# Refining a Nanobody Against a STAS Domain Protein

The target was a STAS domain protein from Roseimaritima: MWELNQQGAVWILSGDQPINSESIAELDQQIQTCFAGAPPKLVLNLQQVPLLDSAGLEWLWDVRTRCEAMGGAFEIAGPTSLCREILQATRLTHHFVVFDDVVTAAGSFAQ

The starting binder was a nanobody (VHH) of 113 residues: DVQLQASGGGSVQAGGSLRLSCVASQNIAGFVLMGWYRQVPGSQRERVALIDILGDAEAGSVEGRFTISRDNAKNSIYLQMNNLKPEDSAVYYCRAFAGGSYWGQGTQVTVSS

Predicted complex (target, then binder):
């Protein structure tokens, strides 16, 4: 199950399911609220996410692109060791901001 | 900036095969992800197949009839399309994820009954 919560001006998306073709429709539905107004500041909390596949990587790129197009930003927080290995091996870590935990990621938007 | 050139489309009878090619203007060895998409007039683009930097591939809703491949030495990806059906008729676009996201111009595939 995916859940979108707000901490101040920062949206935090959390869940315990793989990010893959089966989960993309629910993920897209959940994030609609964060695109409705102000430039989105979105953190994806991967602490309980067991796996990413190619469809998941595509989704990450599309969400970041949408956030940046609206003047916001997209950050990744707390990947499990398997997801961290996937992000590193695919070189996605060269293109995305990844934090060890959600608190640090959310705090990065404070200036 | 990455430029992508898609080719290999054309007309074919149902049951036939086509091989689409997409050549990039830059070395693709470092591209995180590349893929093929298709669009029928009046519809949104739909994902057909993806391949990541490790060579792991995923096909969309084409029931195993299409195979994506990646040849870094030729700066290209391919889509082998087998057992084509009239519903596969569309413009096929390639896409690359390399810093930004980049699209090719598309190549038309037309499958007749």
């Amino acid at each position: 199950m995916w859940e979108l919560n707000q901490q101040g001006a920062v949206w935090i998306l959390s869940g315990d399911q793989p990010i893959n073709s089966e989960s993309i429709a629910e993920l897209d539905q959940q994030i609609q609220t964060c695109f409705a107004g102000a430039p989105p500041k979105l953190v994806l909390n991967l602490q309980q996410v067991p796996l990413l596949d190619s469809a998941g990587l595509e989704w990450l790129w599309d969400v970041r692109t949408r956030c940046e197009a609206m003047g916001g930003a997209f950050e990744i927080a707390g990947p499990t060791s398997l997801c961290r290995e996937i992000l590193q091996a695919t070189r996605l870590t060269h293109h995305f901001v990844v934090f060890d935990d959600v608190v640090t990621a959310a705090g990065s938007f404070a200036q | 900036d990455v430029q992508l050139q898609a080719s290999g489309g054309g007309s074919v009878q149902a049951g036939g095969s086509l091989r689409l090619s997409c050549v990039a203007s830059q070395n693709i060895a470092g591209f995180v992800l590349m893929g093929w998409y298709r669009q029928v007039p009046g519809s949104q683009r739909e994902r057909v197949a993806l391949i990541d930097i490790l060579g792991d591939a995923e096909a969309g809703s084409v029931e195993g009839r299409f195979t994506i491949s990646r040849d870094n030495a030729k700066n290209s990806i391919y889509l082998q399309m087998n057992n084509l059906k009239p519903e596969d008729s569309a413009v096929y676009y390639c896409r690359a994820f390399a810093g930004g996201s980049y699209w090719g111009q598309g190549t038309q595939v037309t499958v007749s009954s």

Residues are numbered sequentially along each chain, not by an antibody scheme. All structures and binding outcomes described here were computed rather than measured.

The site was largely helical. Its acidic residues E58 and D62 formed salt bridges with binder R95, and target E58 also met binder Y37 and R47. Nearby, target W61 and L92 offered a nonpolar surface to CDR1, with CDR3 also resting on W61. CDR2 reached target S54 and the stretch from A89 to R91.

## 1. L50Y

Introducing L50Y into the binder greatly decreased its predicted affinity. In CDR2, L50 had rested against target S54 and E58, whereas the variant could not be placed reliably. The rigid tyrosine ring was probably too large for that space. The starting design was retained.

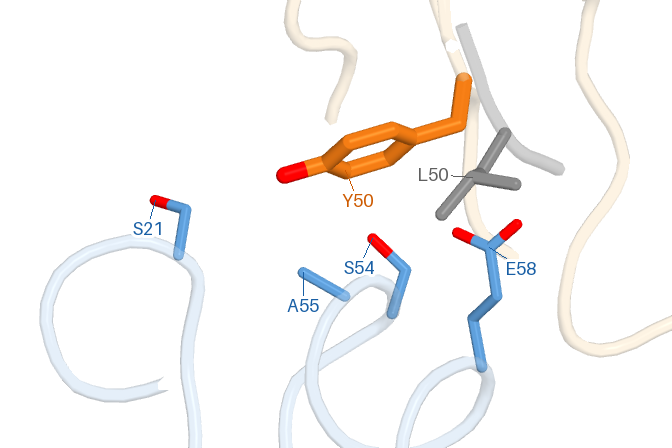
L50Y beside target S21, S54, A55 and E58, with the old side chain gray, the new one orange and target residues blue. These views use one predicted model apiece and draw its polar contacts as dashes; some don't hold up in repeat predictions, and the text doesn't count them.

## 2. G30N/V32I/F97I

For G30N/V32I/F97I, the predicted consequence was a gain in binding. In CDR1, G30 had only grazed target R91, but N30 lay against it and formed a hydrogen bond. Binder I32 kept valine's contacts with target W61 and L92 while supplying more nonpolar surface. In CDR3, I97 retained phenylalanine's contact with target W61 but not with target E58.

Elsewhere, binder L50 gained contact with target A55, and the backbone of binder G99 lost a hydrogen bond to target R64. No single substitution could be credited, and all three were carried forward.

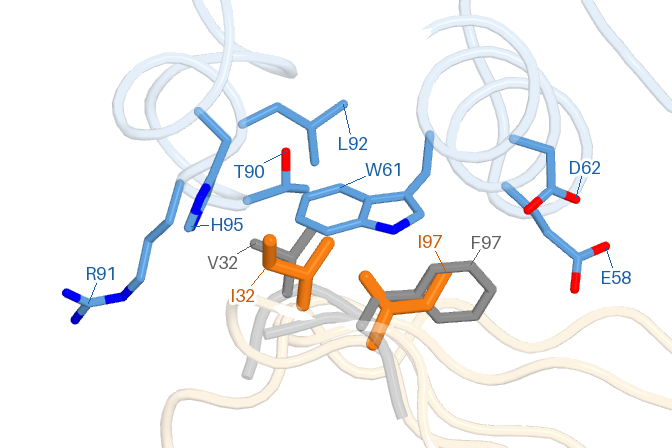
V32I and F97I near target E58, W61, R91 and L92.

## 3. R95A/G100S/S101Q

R95A/G100S/S101Q was predicted to leave the binder holding the target far less tightly than the best design so far. No dependable complex emerged. Within CDR3, G100 and S101 had scarcely met target W61, while R95 had paired with target E58 and D62. Losing those salt bridges was the likeliest cause, although R95A was not tested alone.

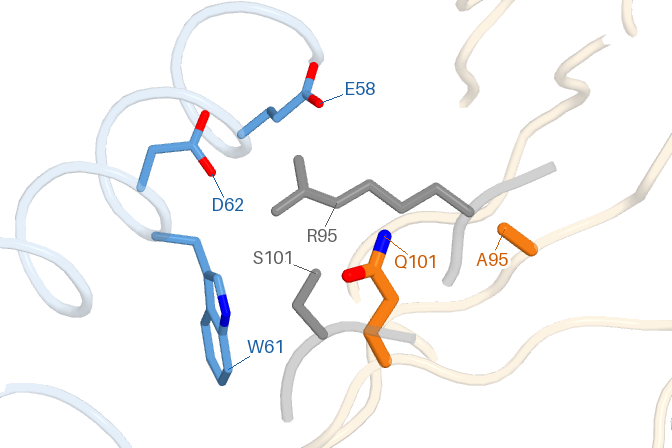
R95A and S101Q with target E58, W61 and D62.

## 4. L50T/I97K/S101E

Given L50T/I97K/S101E, binding was expected to be greatly diminished, and the binder's position became uncertain. Threonine offered less nonpolar surface where L50 had met target S54, A55 and E58. Lysine put a charge where I97 had covered target W61, and E101 added an acid near an acidic site. Any of these could have contributed.

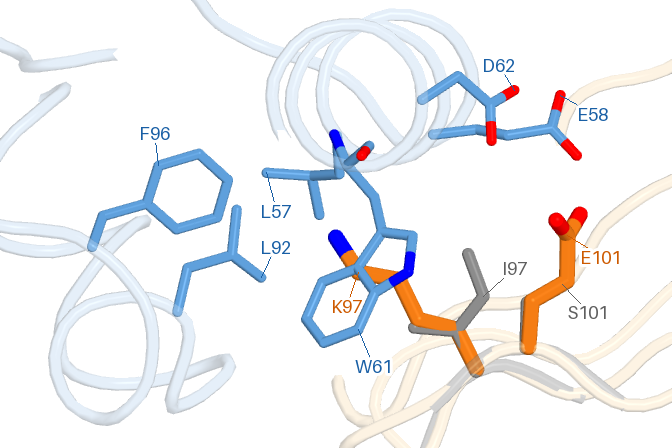
I97K and S101E, laid onto the earlier design's pose, near target E58, W61 and D62.

## 5. D52F

Bearing D52F, the binder was predicted to bind much less strongly. In CDR2, D52 had lightly touched target S54 and L57, and the variant gave no trustworthy arrangement. Light contact evidently did not guarantee room for a ring, although aspartate may also have supported the loop's shape.

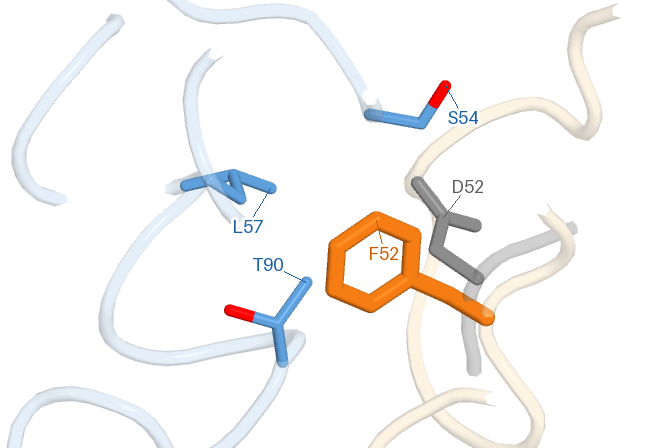
D52F with target S54, L57 and T90.

## 6. L54I

Introducing L54I left the predicted affinity about the same. Both isomers lay against target A89 and T90, suggesting that this CDR2 position was insensitive to where the side chain branched. The best design so far kept L54.

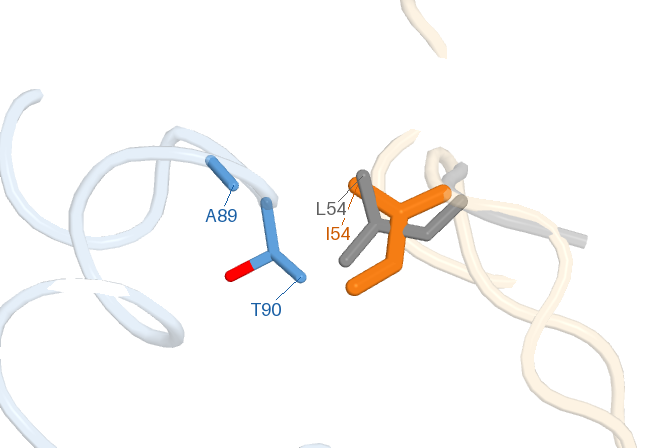
L54I beside target A89 and T90.

## 7. N30S/L50F/I97V

The computed consequence of N30S/L50F/I97V was a large loss of binding, with no reliable placement. Serine may have been too short to preserve the hydrogen bond to target R91, and valine offered target W61 less surface. Like the earlier tyrosine, F50 put a ring beside target S54, A55 and E58, making crowding a plausible but unisolated cause.

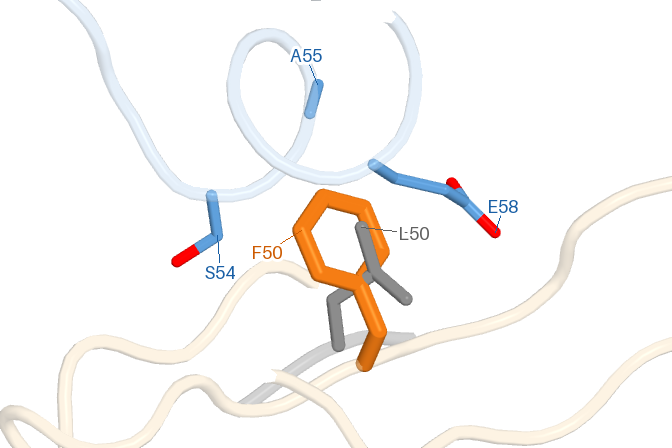
L50F with target S54, A55 and E58.

## 8. I97Y

I97Y left the binder, by prediction, far less tightly bound. Binder I97 had rested on target W61, but the contacts of Y97 could not be established. Phenylalanine had been accommodated here in the starting design, so a ring alone was an incomplete explanation. The added hydroxyl, or reduced room after V32I, may have mattered.

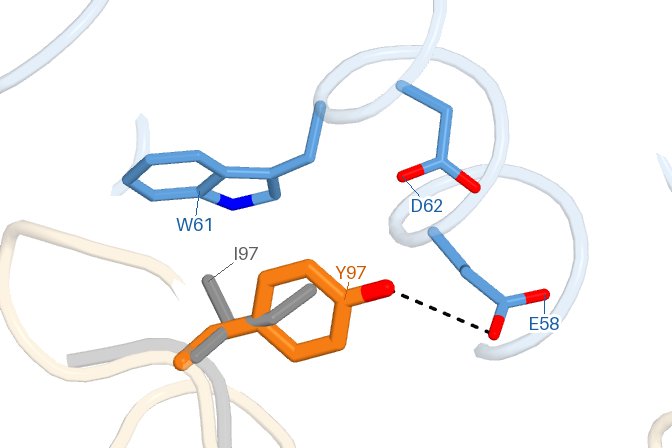
I97Y near target E58, W61 and D62.

## 9. G99L

Given G99L, binding was expected to be diminished. In CDR3, G99 had brushed target W61 and H95, whereas L99 brushed only W61. Leucine apparently added nonpolar surface without finding anywhere to bury it, and it was not kept.

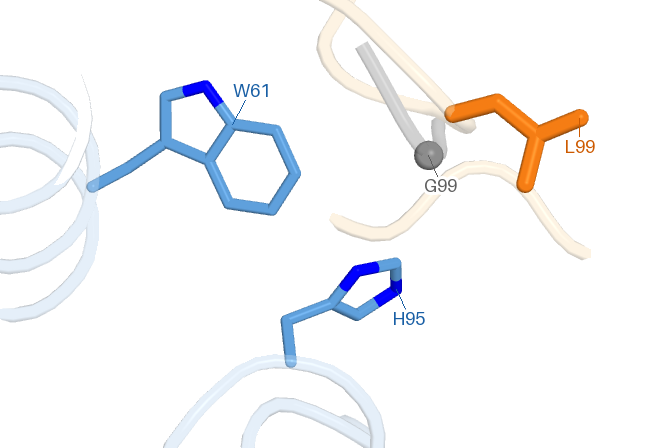
G99L with target W61 and H95.

## 10. I53F/E58D/I97K

Bearing I53F/E58D/I97K, the binder was predicted to bind far less strongly, and its orientation was unresolved. In CDR2, I53 had lain against target T90 and R91. The binder's own E58 had formed a hydrogen bond to target S21 while sitting near the like charge of target D53. Ring bulk or a shorter acid could have disturbed these contacts, and I97K again charged a nonpolar contact with target W61. Their effects could not be separated.

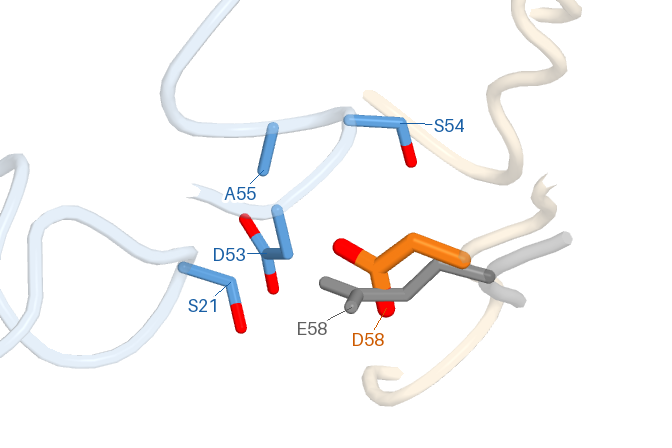
Binder E58D near target S21, D53, S54 and A55.

## 11. D52G/D56Y/E58D

Introducing D52G/D56Y/E58D into CDR2 decreased the predicted affinity. Where D56 had hardly met the target, Y56 leaned on target D53 and made a backbone hydrogen bond to target S54. However, binder D58 lost the hydrogen bond to target S21 while remaining near the negative charge of D53. Binder G52 no longer grazed target L57, and binder I53 lost its packing against target R91. These losses seemingly outweighed the new contacts.

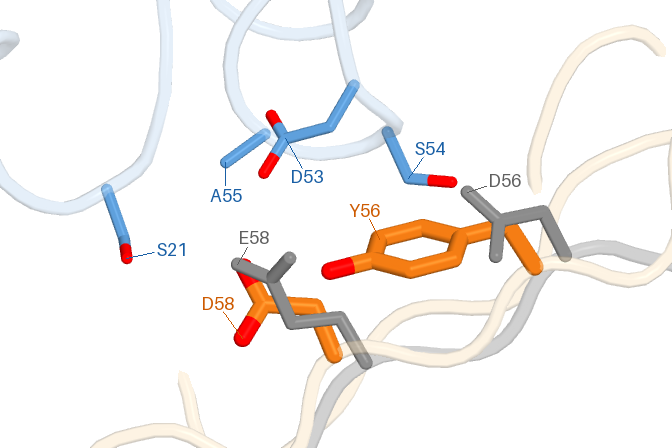
Binder D56Y and E58D with target S21, D53, S54 and A55.

## 12. N30Q/I32D/L33H

For N30Q/I32D/L33H, the modelled consequence was a large loss of binding, without a credible complex. All three positions had tied CDR1 to the target: N30 through target R91, I32 through W61 and L92, and L33 through S54 and E58. Burying a carboxylate against nonpolar residues is costly, so I32D was a natural suspect, though the other substitutions may have contributed.

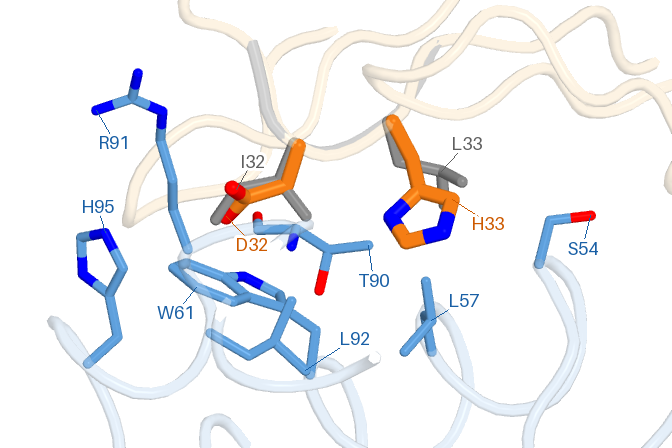
I32D and L33H, laid onto the earlier design's pose, near target S54, L57, W61 and L92.

## 13. A29S/I53K/L54I

A29S/I53K/L54I was predicted to leave the binder more tightly bound. Binder K53 preserved isoleucine's packing against target T90 and R91 and added a hydrogen bond to the backbone of target A89. Lysine can do both because its amino group sits at the end of a hydrocarbon chain. Position 29 in CDR1 made no lasting target contact before or after, and I54 stayed against target A89 and T90.

Elsewhere, binder I32 gained contact with target H95, while binder L33 lost contact with target S54. Binder D56 formed a hydrogen bond to the backbone of S54 but approached the like charge of target D53. Since L54I alone had been neutral, I53K was the most plausible contributor, though it was not isolated. All three were carried forward.

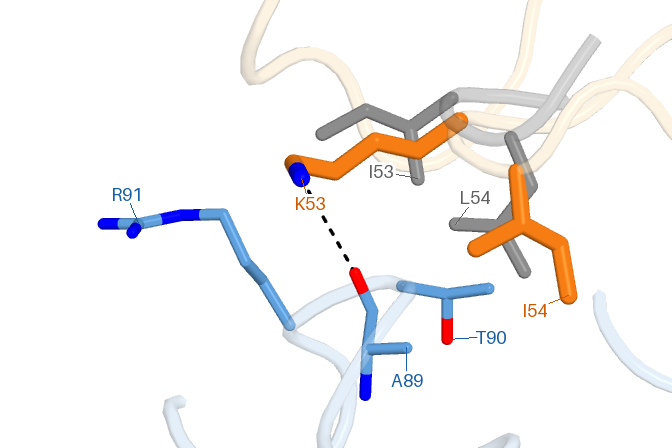
I53K and L54I with target A89, T90 and R91.

## 14. G99D

Given G99D, binding was expected to improve. Like glycine, D99 only skimmed target W61 and H95, so the contacts did not explain the gain. An exposed position favoring a polar side chain would fit both this result and the loss with leucine. The substitution joined the best design so far.

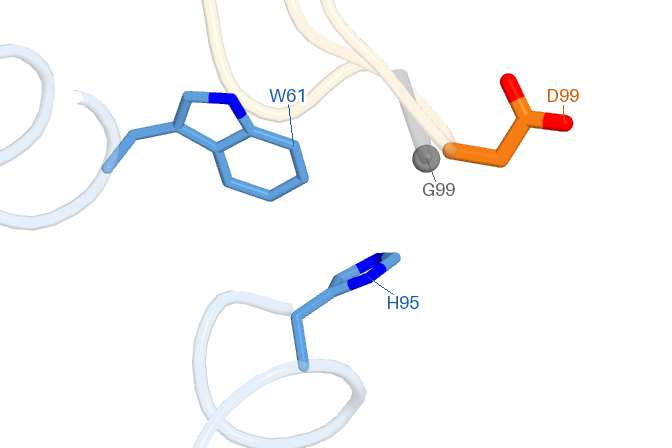
G99D beside target W61 and H95.

## 15. I32E/D52Q/I97F

Bearing I32E/D52Q/I97F, the binder was predicted to bind much less strongly and could not be positioned with confidence. Binder I32 had nestled against target W61, L92 and H95, binder D52 against S54 and L57, and binder I97 against W61. An acid at position 32 was again suspect, but lengthening residue 52 or restoring the ring at 97 could also have been costly.

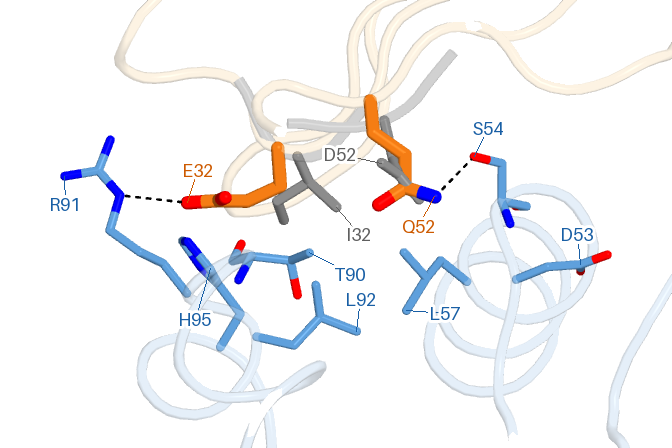
I32E and D52Q near target S54, L57, L92 and H95.

## 16. G55D

Introducing G55D increased the predicted affinity. Neither residue at this CDR2 position made a persistent target contact, so direct interactions offered no explanation. Aspartate may have restricted the loop's flexibility or altered its electrostatics. The substitution was kept.

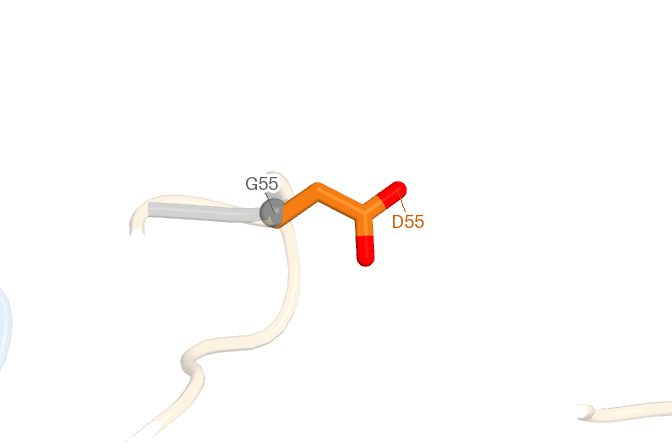
G55D, with no target residue close enough to be drawn.

## The final design

The best design overall carried A29S/G30N/V32I/I53K/L54I/G55D/F97I/G99D. Its predicted binding was far better than that of the starting nanobody, and its interface was modelled with confidence.

Its sequence was: DVQLQASGGGSVQAGGSLRLSCVASQNISNFILMGWYRQVPGSQRERVALIDKIDDAEAGSVEGRFTISRDNAKNSIYLQMNNLKPEDSAVYYCRAIADGSYWGQGTQVTVSS

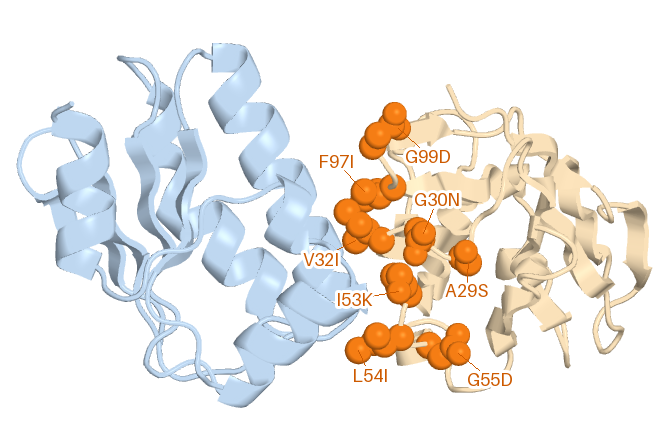
The final complex, with the target pale blue, the binder pale orange and side chains that differ from the start shown as orange spheres.

## What the target wanted from a binder

The predictions favored designs that met target E58 and D62 with positive charge. Binder R95 paired with both, while framework residues R47 and Y37, which were never varied, added a salt bridge and a hydrogen bond to target E58. Aliphatic side chains surrounded this polar center: binder I32 and I97 on target W61, L33 on target L57 and E58, and L50 on target S54, A55 and E58.

Along target A89 to R91, the favored design used binder N30, a K53 that combined packing with a hydrogen bond, and I54, where leucine had served about equally well. Binder D52 lay against target S54, L57 and T90, and binder D56 bonded to the backbone of target S54. Aspartate was also favored at binder positions 55 and 99, despite little or no direct contact.

The predictions argued most directly against tyrosine at binder positions 50 and 97, phenylalanine at 52 and leucine at 99. With less certainty, because the substitutions came in groups, they also disfavored acids at 32, lysine at 97 and the removal of R95.